# Reviewing an antibody Fv against HypC

The target is HypC, a hydrogenase expression/formation protein from Alphaproteobacteria.

Target sequence: MCMGIPMKVREVGFGYAVCDDRGAERIIDTMLVGEVKQDDWLLVFIDAAREVIAEEDALKIRDALKAVQLAMIGDGNLDHLFADLTNVAPAQSDK

Starting heavy and light variable domains: VH: EVQLVESGGGLVQPGGSLRLSCAASGFTFLLAVLHWVRQAPGKGLEWVSAILIIFGTTYYADSVKGRFTISRDNSKNTLYLQMNSLRAEDTAVYYCARTPVDPDKALKYMDVWGQGTLVTVSS VL: DIQMTQSPSSLSASVGDRVTITCQASQDTGAPVNWYQQKPGKAPKLLIYDTDKLHTGVPSRFSGSGSGTDFTFTISSLQPEDIATYYCQQIGNSTVTFGQGTKVEIK

Computed backbone of the complex, before any changes:
């Protein structure tokens, strides 16, 4: 299951954005969302932005994902979630 | 030392096809946007196409959409431009150029250029 | 579509003169402007990036400034080797636009 991760745009490049993912910089493909600006929030699946979202919604999603992550600590596999968030290879899913 | 070297230019008839290559060296190939930029004789610079190498996503000027295809081969550090349905107005020197991709900062300039390859479309 | 209009299209100046070239974007996208030098028969060479920053190895007589839609490139003291055509450029998120060029010659 691939969950959408909210990320804030730090810098805008050609066809990509440099985004903050919980303190780490990531390169995110922006082809599907078109024009983005610094400080926009993107809903990111793997390495691609699917939607520009409002900051209020991004923060709610981020808090919900933290709660899920904390619940999953009892189930023991943070590496699975982290691996999905750090994958820079092209997506293998329906895209 | 960062280098881009174009090849594959030549004389072709209208309606014909030609494939240009750009060999890259001296930098991490995945950390680049590579562009094709052309210049008709006595005219200015015109952007043609780009590819974001790491994801393979492609972009085109309206004047070439549907006729030109940009691609790359990561194993050969090589950029390509397949040009189909060529017209007289496609006659130009074709340059490849690099915009570096830095994971920490978005860079928006073309810092390295090849020397160009001439494409002539004439009957 | 963004259009970049340079002025003048050409100029002649004497060695030592201050040369000013302007570039006007058709819309304010917030994007910076880059400046390139192209000598006859050669590939373009980056001089100024991000509106006002010198690329490595570029002499300090070259400078850039501007914001919004209006950008300026200056050669503080024209030298014989500065005979070239100069282009402004913006790189957007999915398109790249060059100005039409300004040819600089020595009187």
């Amino acid at each position: 299951m691939c969950m959408g991760i909210p990320m804030k745009v730090r810098e805008v490049g050609f066809g990509y954005a440099v985004c903050d993912d919980r303190g780490a910089e990531r390169i995110i493909d922006t082809m599907l969302v078109g024009e983005v600006k610094q400080d926009d929030w993107l809903l990111v699946f793997i390495d691609a932005a699917r939607e520009v979202i409002a900051e209020e919604d991004a923060l709610k999603i981020r808090d919900a994902l933290k709660a899920v992550q904390l619940a999953m600590i009892g189930d023991g596999n943070l590496d699975h979630l982290f691996a999905d968030l750090t994958n820079v290879a092209p997506a293998q899913s329906d895209k | 030392e960062v280098q881009l070297v174009e090849s594959g230019g030549g004389l072709v008839q209208p309606g014909g096809s030609l494939r240009l290559s750009c060999a890259a060296s001296g930098f991490t190939f995945l950390l680049a946007v590579l562009h094709w930029v052309r210049q008709a004789p006595g005219k200015g610079l015109e952007w043609v196409s780009a590819i974001l190498i790491i994801f393979g996503t492609t972009y085109y000027a309206d004047s070439v959409k549907g006729r030109f295809t940009i691609s790359r081969d990561n194993s050969k550090n090589t950029l390509y431009l397949q040009m189909n349905s060529l017209r007289a107005e496609d006659t130009a020197v074709y340059y490849c150029a690099r915009t570096p991709v830095d994971p920490d900062k978005a860079l928006k300039y073309m810092d390295v250029w090849g020397q160009g390859t001439l494409v002539t479309v004439s009957s | 579509d963004i259009q970049m209009t340079q002025s003048p299209s050409s100029l002649s100046a004497s060695v030592g003169d201050r040369v000013t070239i302007t570039c006007q974007a058709s819309q304010d996208t917030g994007a910076p402007v880059n400046w390139y030098q192209q000598k006859p028969g050669k590939a373009p060479k980056l001089l100024i990036y991000d509106t006002d920053k010198l690329h490595t190895g570029v002499p300090s007589r070259f400078s850039g400034s501007g914001s919004g839609t209006d950008f300026t490139f200056t050669i503080s003291s024209l030298q014989p080797e500065d005979i070239a055509t100069y282009y402004c450029q913006q790189i957007g998120n999915s398109t790249v636009t060059f100005g039409q060029g300004t040819k600089v010659e020595i009187k």

The site spans the target's strands and loops from E11 to V18 and from E25 to V36, plus D47, mixing exposed hydrophobic side chains with acidic ones. Numbering runs sequentially along each chain. All structures and effects on binding here come from computation, not experiment.

## 1. Heavy Y59K

This mutant is predicted to bind far more weakly than the starting design. Heavy Y59, in CDR-H2, lies against target F14, G15 and M31, while the lysine version yields no reliable pose. A flexible, charged side chain is probably a poor substitute for a ring on this nonpolar patch.

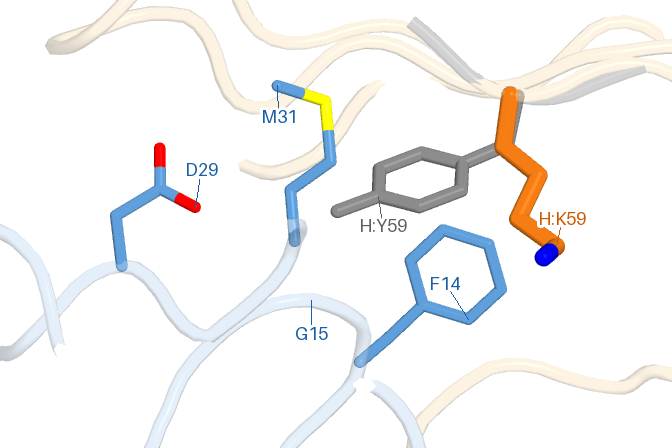
Heavy Y59K laid onto the earlier pose near target F14, G15, D29 and M31, with the old side chain gray, the new one orange and the target blue. Each close-up shows one of several predicted models, with close polar atoms joined by dashes; the description keeps to bonds found in a majority of the models.

## 2. Heavy L52V

In the model, L52V seems to help binding. Leucine at this CDR-H2 position rests on target Y16, whereas valine meets F14 and G15. Heavy F55 also gains target I28, although heavy T57 loses its hydrogen bond to target D29. The shorter side chain may let the loop settle more snugly. This becomes the working design.

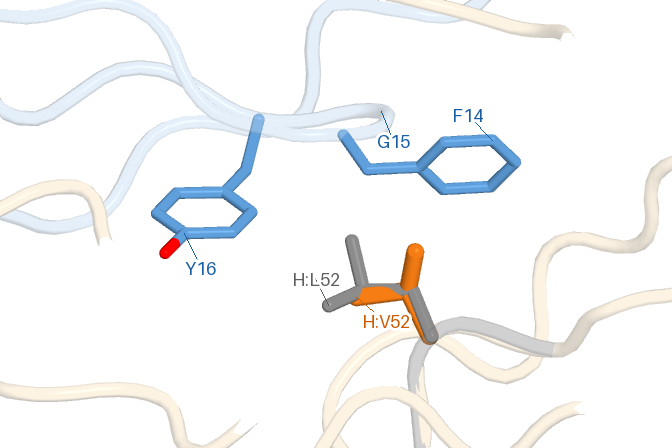
Heavy L52V with target F14, G15 and Y16.

## 3. Heavy V52A

The binder with V52A is a far weaker predicted hit than the working design, and its placement on the target is uncertain. Alanine lacks the methyl branches that reach target F14 and G15, so further shortening likely leaves a gap. Valine stays.

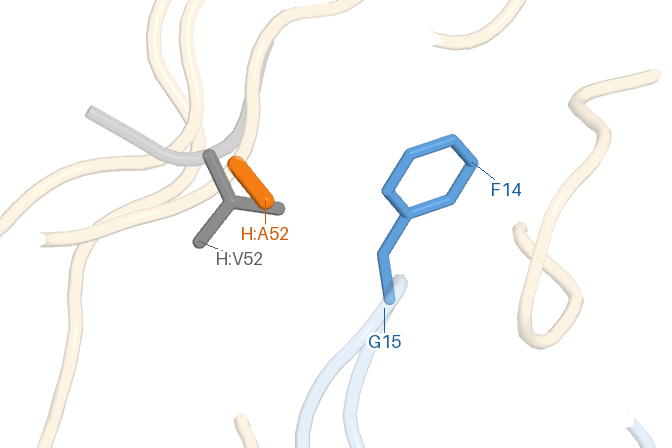
Heavy V52A laid onto the earlier pose beside target F14 and G15.

## 4. Heavy T57V and light S94G

Set against the working design, this mutant is computed to be a far weaker binder, with no dependable pose. Before the swaps, heavy T57 in CDR-H2 packs against target M31, and light S94 in CDR-L3 grazes F14. Valine removes a hydroxyl and glycine may loosen the light loop, but neither can be singled out. Both are dropped.

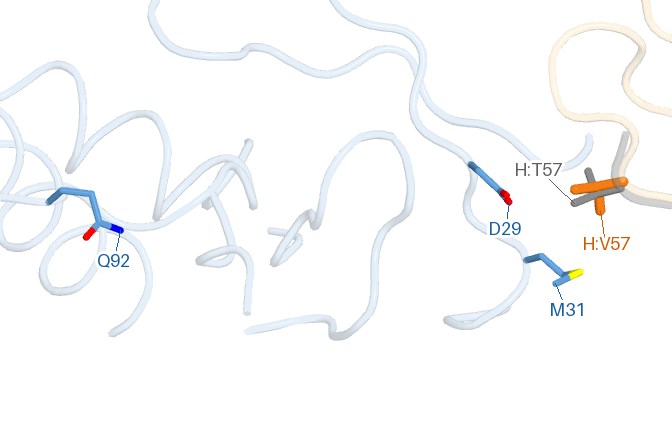
Heavy T57V with target D29, M31 and Q92.

## 5. Heavy P103V

With P103V, the binder is expected to bind about as strongly as the working design. The CDR-H3 proline only skims target V18, E25 and I27, while valine makes firmer contact with I27. That extra hydrophobic contact brings no evident gain, and proline stays.

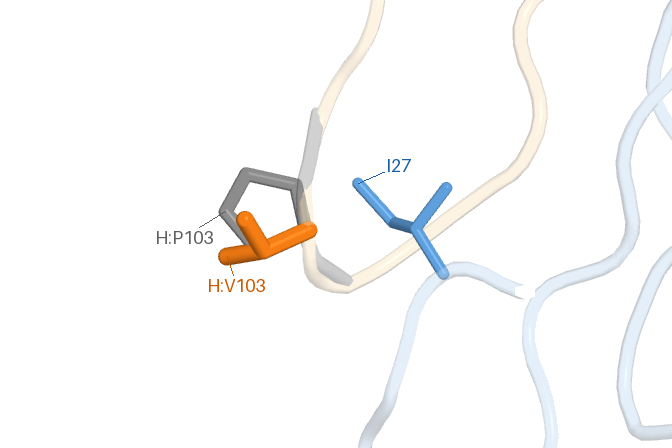
Heavy P103V beside target I27.

## 6. Heavy D102F/K105N

These CDR-H3 swaps seem not to matter for predicted binding. Heavy residue 102 brushes target V18 as aspartate, and V18 and I27 as phenylalanine. Heavy residue 105 stays at the margin of target E11, Y16 and V18 either way. Such loose contacts may explain why large chemical changes register so little. Neither is kept.

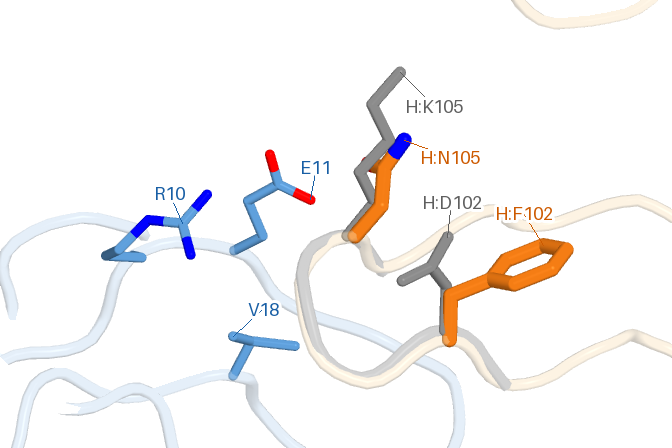
Heavy D102F/K105N with target R10, E11 and V18.

## 7. Heavy V52I and light N93S

This pair gives a weaker modelled hit than the working design. Heavy I52 touches target F14 and G15, as valine does. Light S93, in CDR-L3, keeps the backbone hydrogen bond to target G15 and adds packing and a hydrogen bond with E35. The contacts do not explain the loss. Isoleucine may crowd its position, but it is not tested alone, and both swaps are set aside.

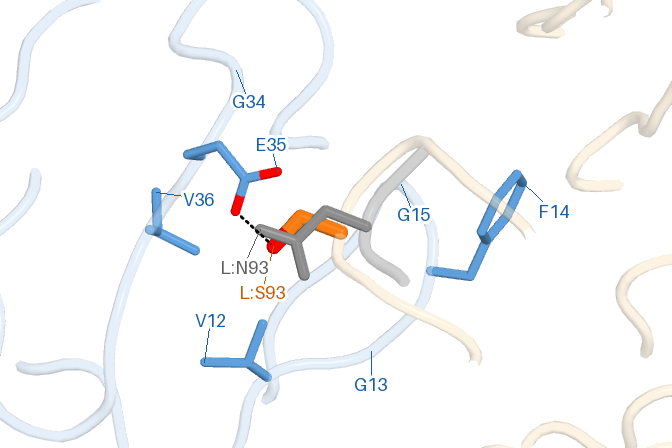
Light N93S with target V12 to G15 and G34 to V36.

## 8. Heavy D104E and light N93Q

Compared with the working design, this mutant is predicted to be a stronger binder. Light Q93 retains the backbone bond to target G15, and its longer side chain packs against V12 and E35 and hydrogen-bonds to the V36 backbone. In CDR-H3, heavy residue 104 keeps its backbone bond to target R10 and remains near the like-charged E25, while heavy K108 loses contact with G13.

Glutamine's reach is a plausible explanation, though the pair cannot be separated. Both swaps enter the working design.

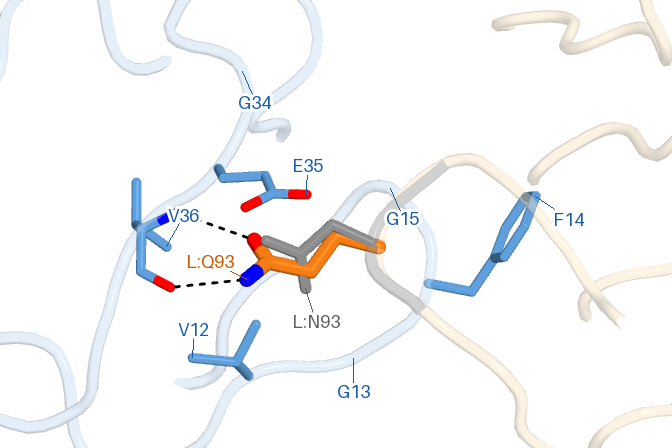
Light N93Q with target V12 to G15 and G34 to V36.

## 9. Light I91V/G92L

This binder is computed to bind about as well as the working design. In CDR-L3, V91 still sits against target F14, and L92 only grazes G13 and F14, as glycine does. A slightly smaller aliphatic side chain apparently suffices at light 91. Neither swap is carried forward.

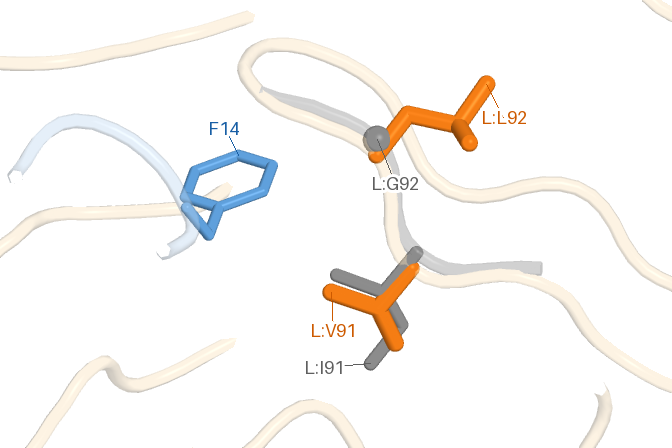
Light I91V/G92L beside target F14.

## 10. Heavy T57Y/E104D

Together these swaps seem to hurt modelled binding severely. Heavy Y57 touches target D29 as well as M31, and heavy D104 has the same relations with R10 and E25 as glutamate. Since earlier working designs carry aspartate, the bulky tyrosine is the likelier cause, but the reversion may contribute. The working design stands.

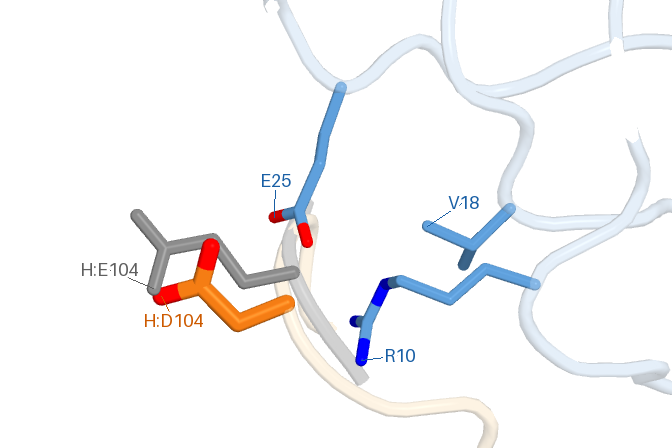
Heavy E104D with target R10, V18 and E25.

## 11. Heavy V101A

The V101A binder is a comparable predicted hit to the working design. Alanine in CDR-H3 still meets target Y16, while heavy V33 gains contact with Y16 and heavy P103 with I27. These neighbours may make up for the lost bulk. Valine is retained.

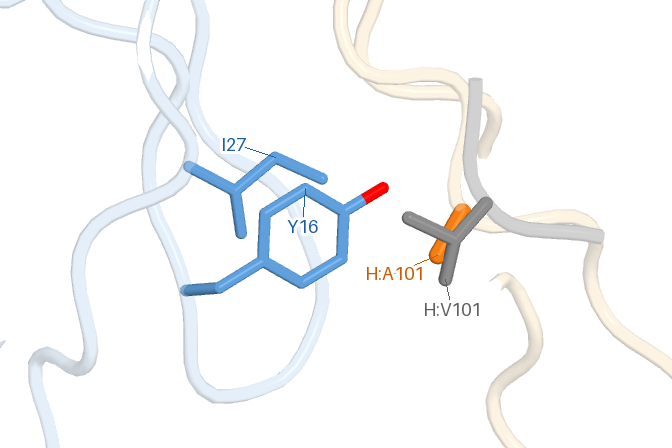
Heavy V101A with target Y16 and I27.

## 12. Heavy L31E

The L31E mutant is expected to be a stronger binder than the working design. Neither leucine nor glutamate at this CDR-H1 position touches the target consistently, so contacts offer no explanation. An indirect effect on the loop is possible. The swap joins the working design.

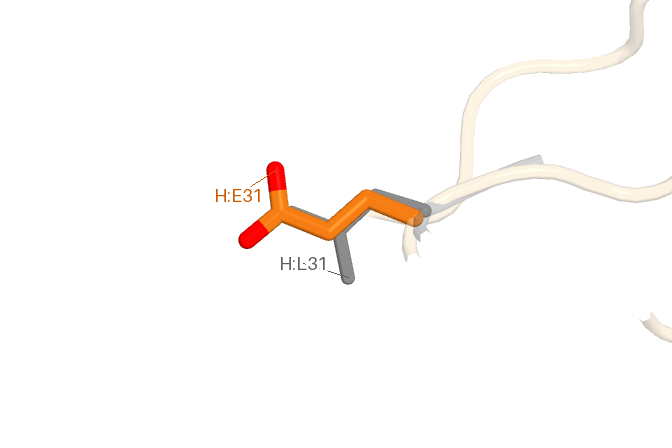
Heavy L31E, with no target residue close enough to draw.

## 13. Heavy F55Y/Y59W

This CDR-H2 mutant is predicted to bind far more weakly than the working design. Heavy Y55 keeps phenylalanine's contacts with target I27, I28, D29 and D47 and adds a hydrogen bond to the I27 backbone. Heavy W59 still covers target F14, G15 and M31. Nothing in these contacts accounts for the drop, though either enlarged side chain could strain the fit. Both are discarded.

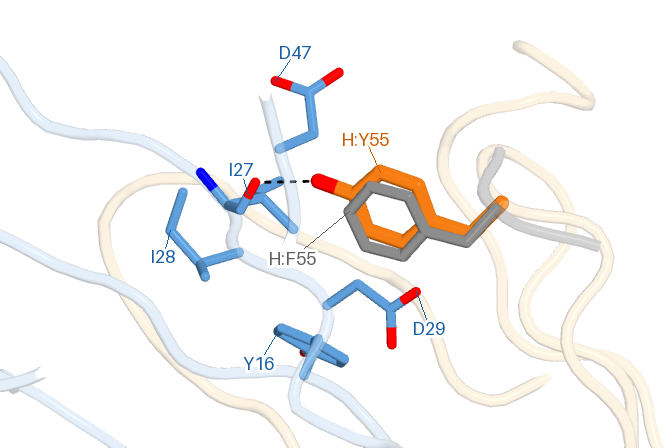
Heavy F55Y with target Y16, I27, I28, D29 and D47.

## 14. Heavy V52D

By the computation, V52D appears to hurt binding. Valine's packing against target F14 and G15 gives way to glancing contact with those residues and Y16. A carboxylate probably pays to shed water here and gets little back from the nonpolar surface. Valine remains.

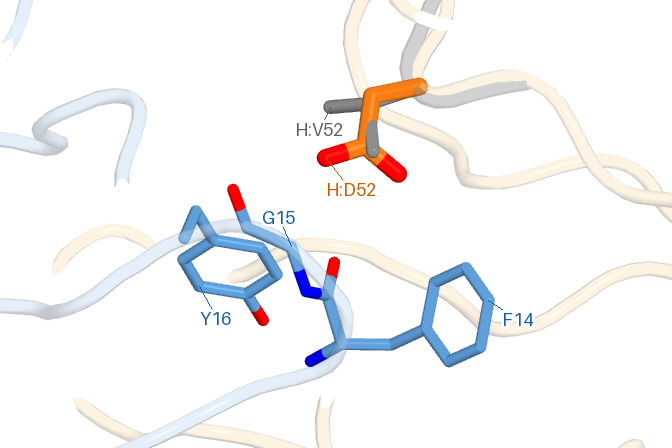
Heavy V52D with target F14, G15 and Y16.

## 15. Light S94T

With S94T, the binder is a similar modelled hit to the working design. Serine only brushes target F14, and threonine brushes F14 and E35. The extra methyl seems to find little to bury, and serine stays.

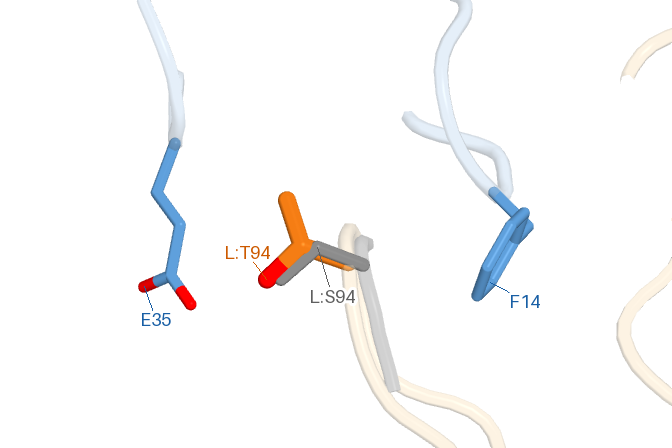
Light S94T with target F14 and E35.

## The resulting design

The best design carries heavy L31E/L52V/D104E and light N93Q. It is predicted to bind far more strongly than the start, with a confidently modelled interface.

Final sequences: VH: EVQLVESGGGLVQPGGSLRLSCAASGFTFLEAVLHWVRQAPGKGLEWVSAIVIIFGTTYYADSVKGRFTISRDNSKNTLYLQMNSLRAEDTAVYYCARTPVDPEKALKYMDVWGQGTLVTVSS VL: DIQMTQSPSSLSASVGDRVTITCQASQDTGAPVNWYQQKPGKAPKLLIYDTDKLHTGVPSRFSGSGSGTDFTFTISSLQPEDIATYYCQQIGQSTVTFGQGTKVEIK

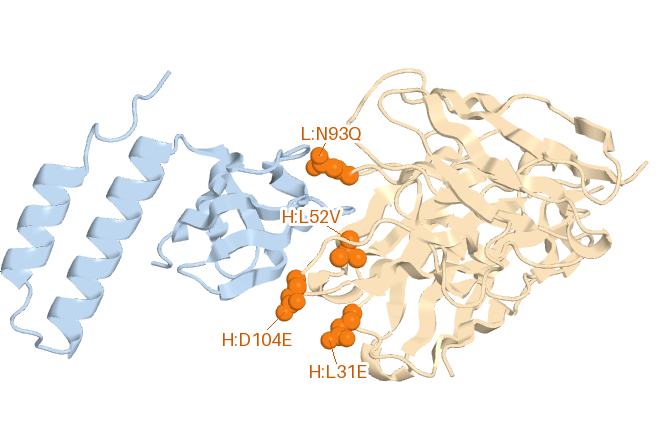
The final complex, with the target pale blue, the binder pale orange and side chains that differ from the start as orange spheres.

## What this target wants

The predictions favor a hydrophobic pocket around target F14, formed by heavy V33, W47, A50, V52 and Y59 and light I91 and V96. Heavy 52 does best with compact, branched valine, ahead of leucine, alanine and aspartate; isoleucine also loses in its one pairing.

In CDR-H2, the models favor keeping F55 over target I27 to D29 and D47, T57 against M31, and Y59 across F14, G15 and M31. Avoid lysine at heavy 59 and be wary of larger side chains at all three positions, although the evidence against them comes from paired swaps.

Polar contacts line the rim. Light Q93, favored together with heavy E104, bonds to the backbone of target G15 and V36. Heavy A106 and K108 bond to the backbone of E11 and V12. Heavy K105 forms a salt bridge with E11 in the final model, yet proves replaceable in an earlier pair.

Heavy 101 to 103 and light 91 and 92 tolerate the swaps tried, as light 94 tolerates threonine. Glutamate is favored at heavy 31 for reasons that remain unclear. Added contacts or hydrogen bonds alone are no reliable guide to stronger predicted binding.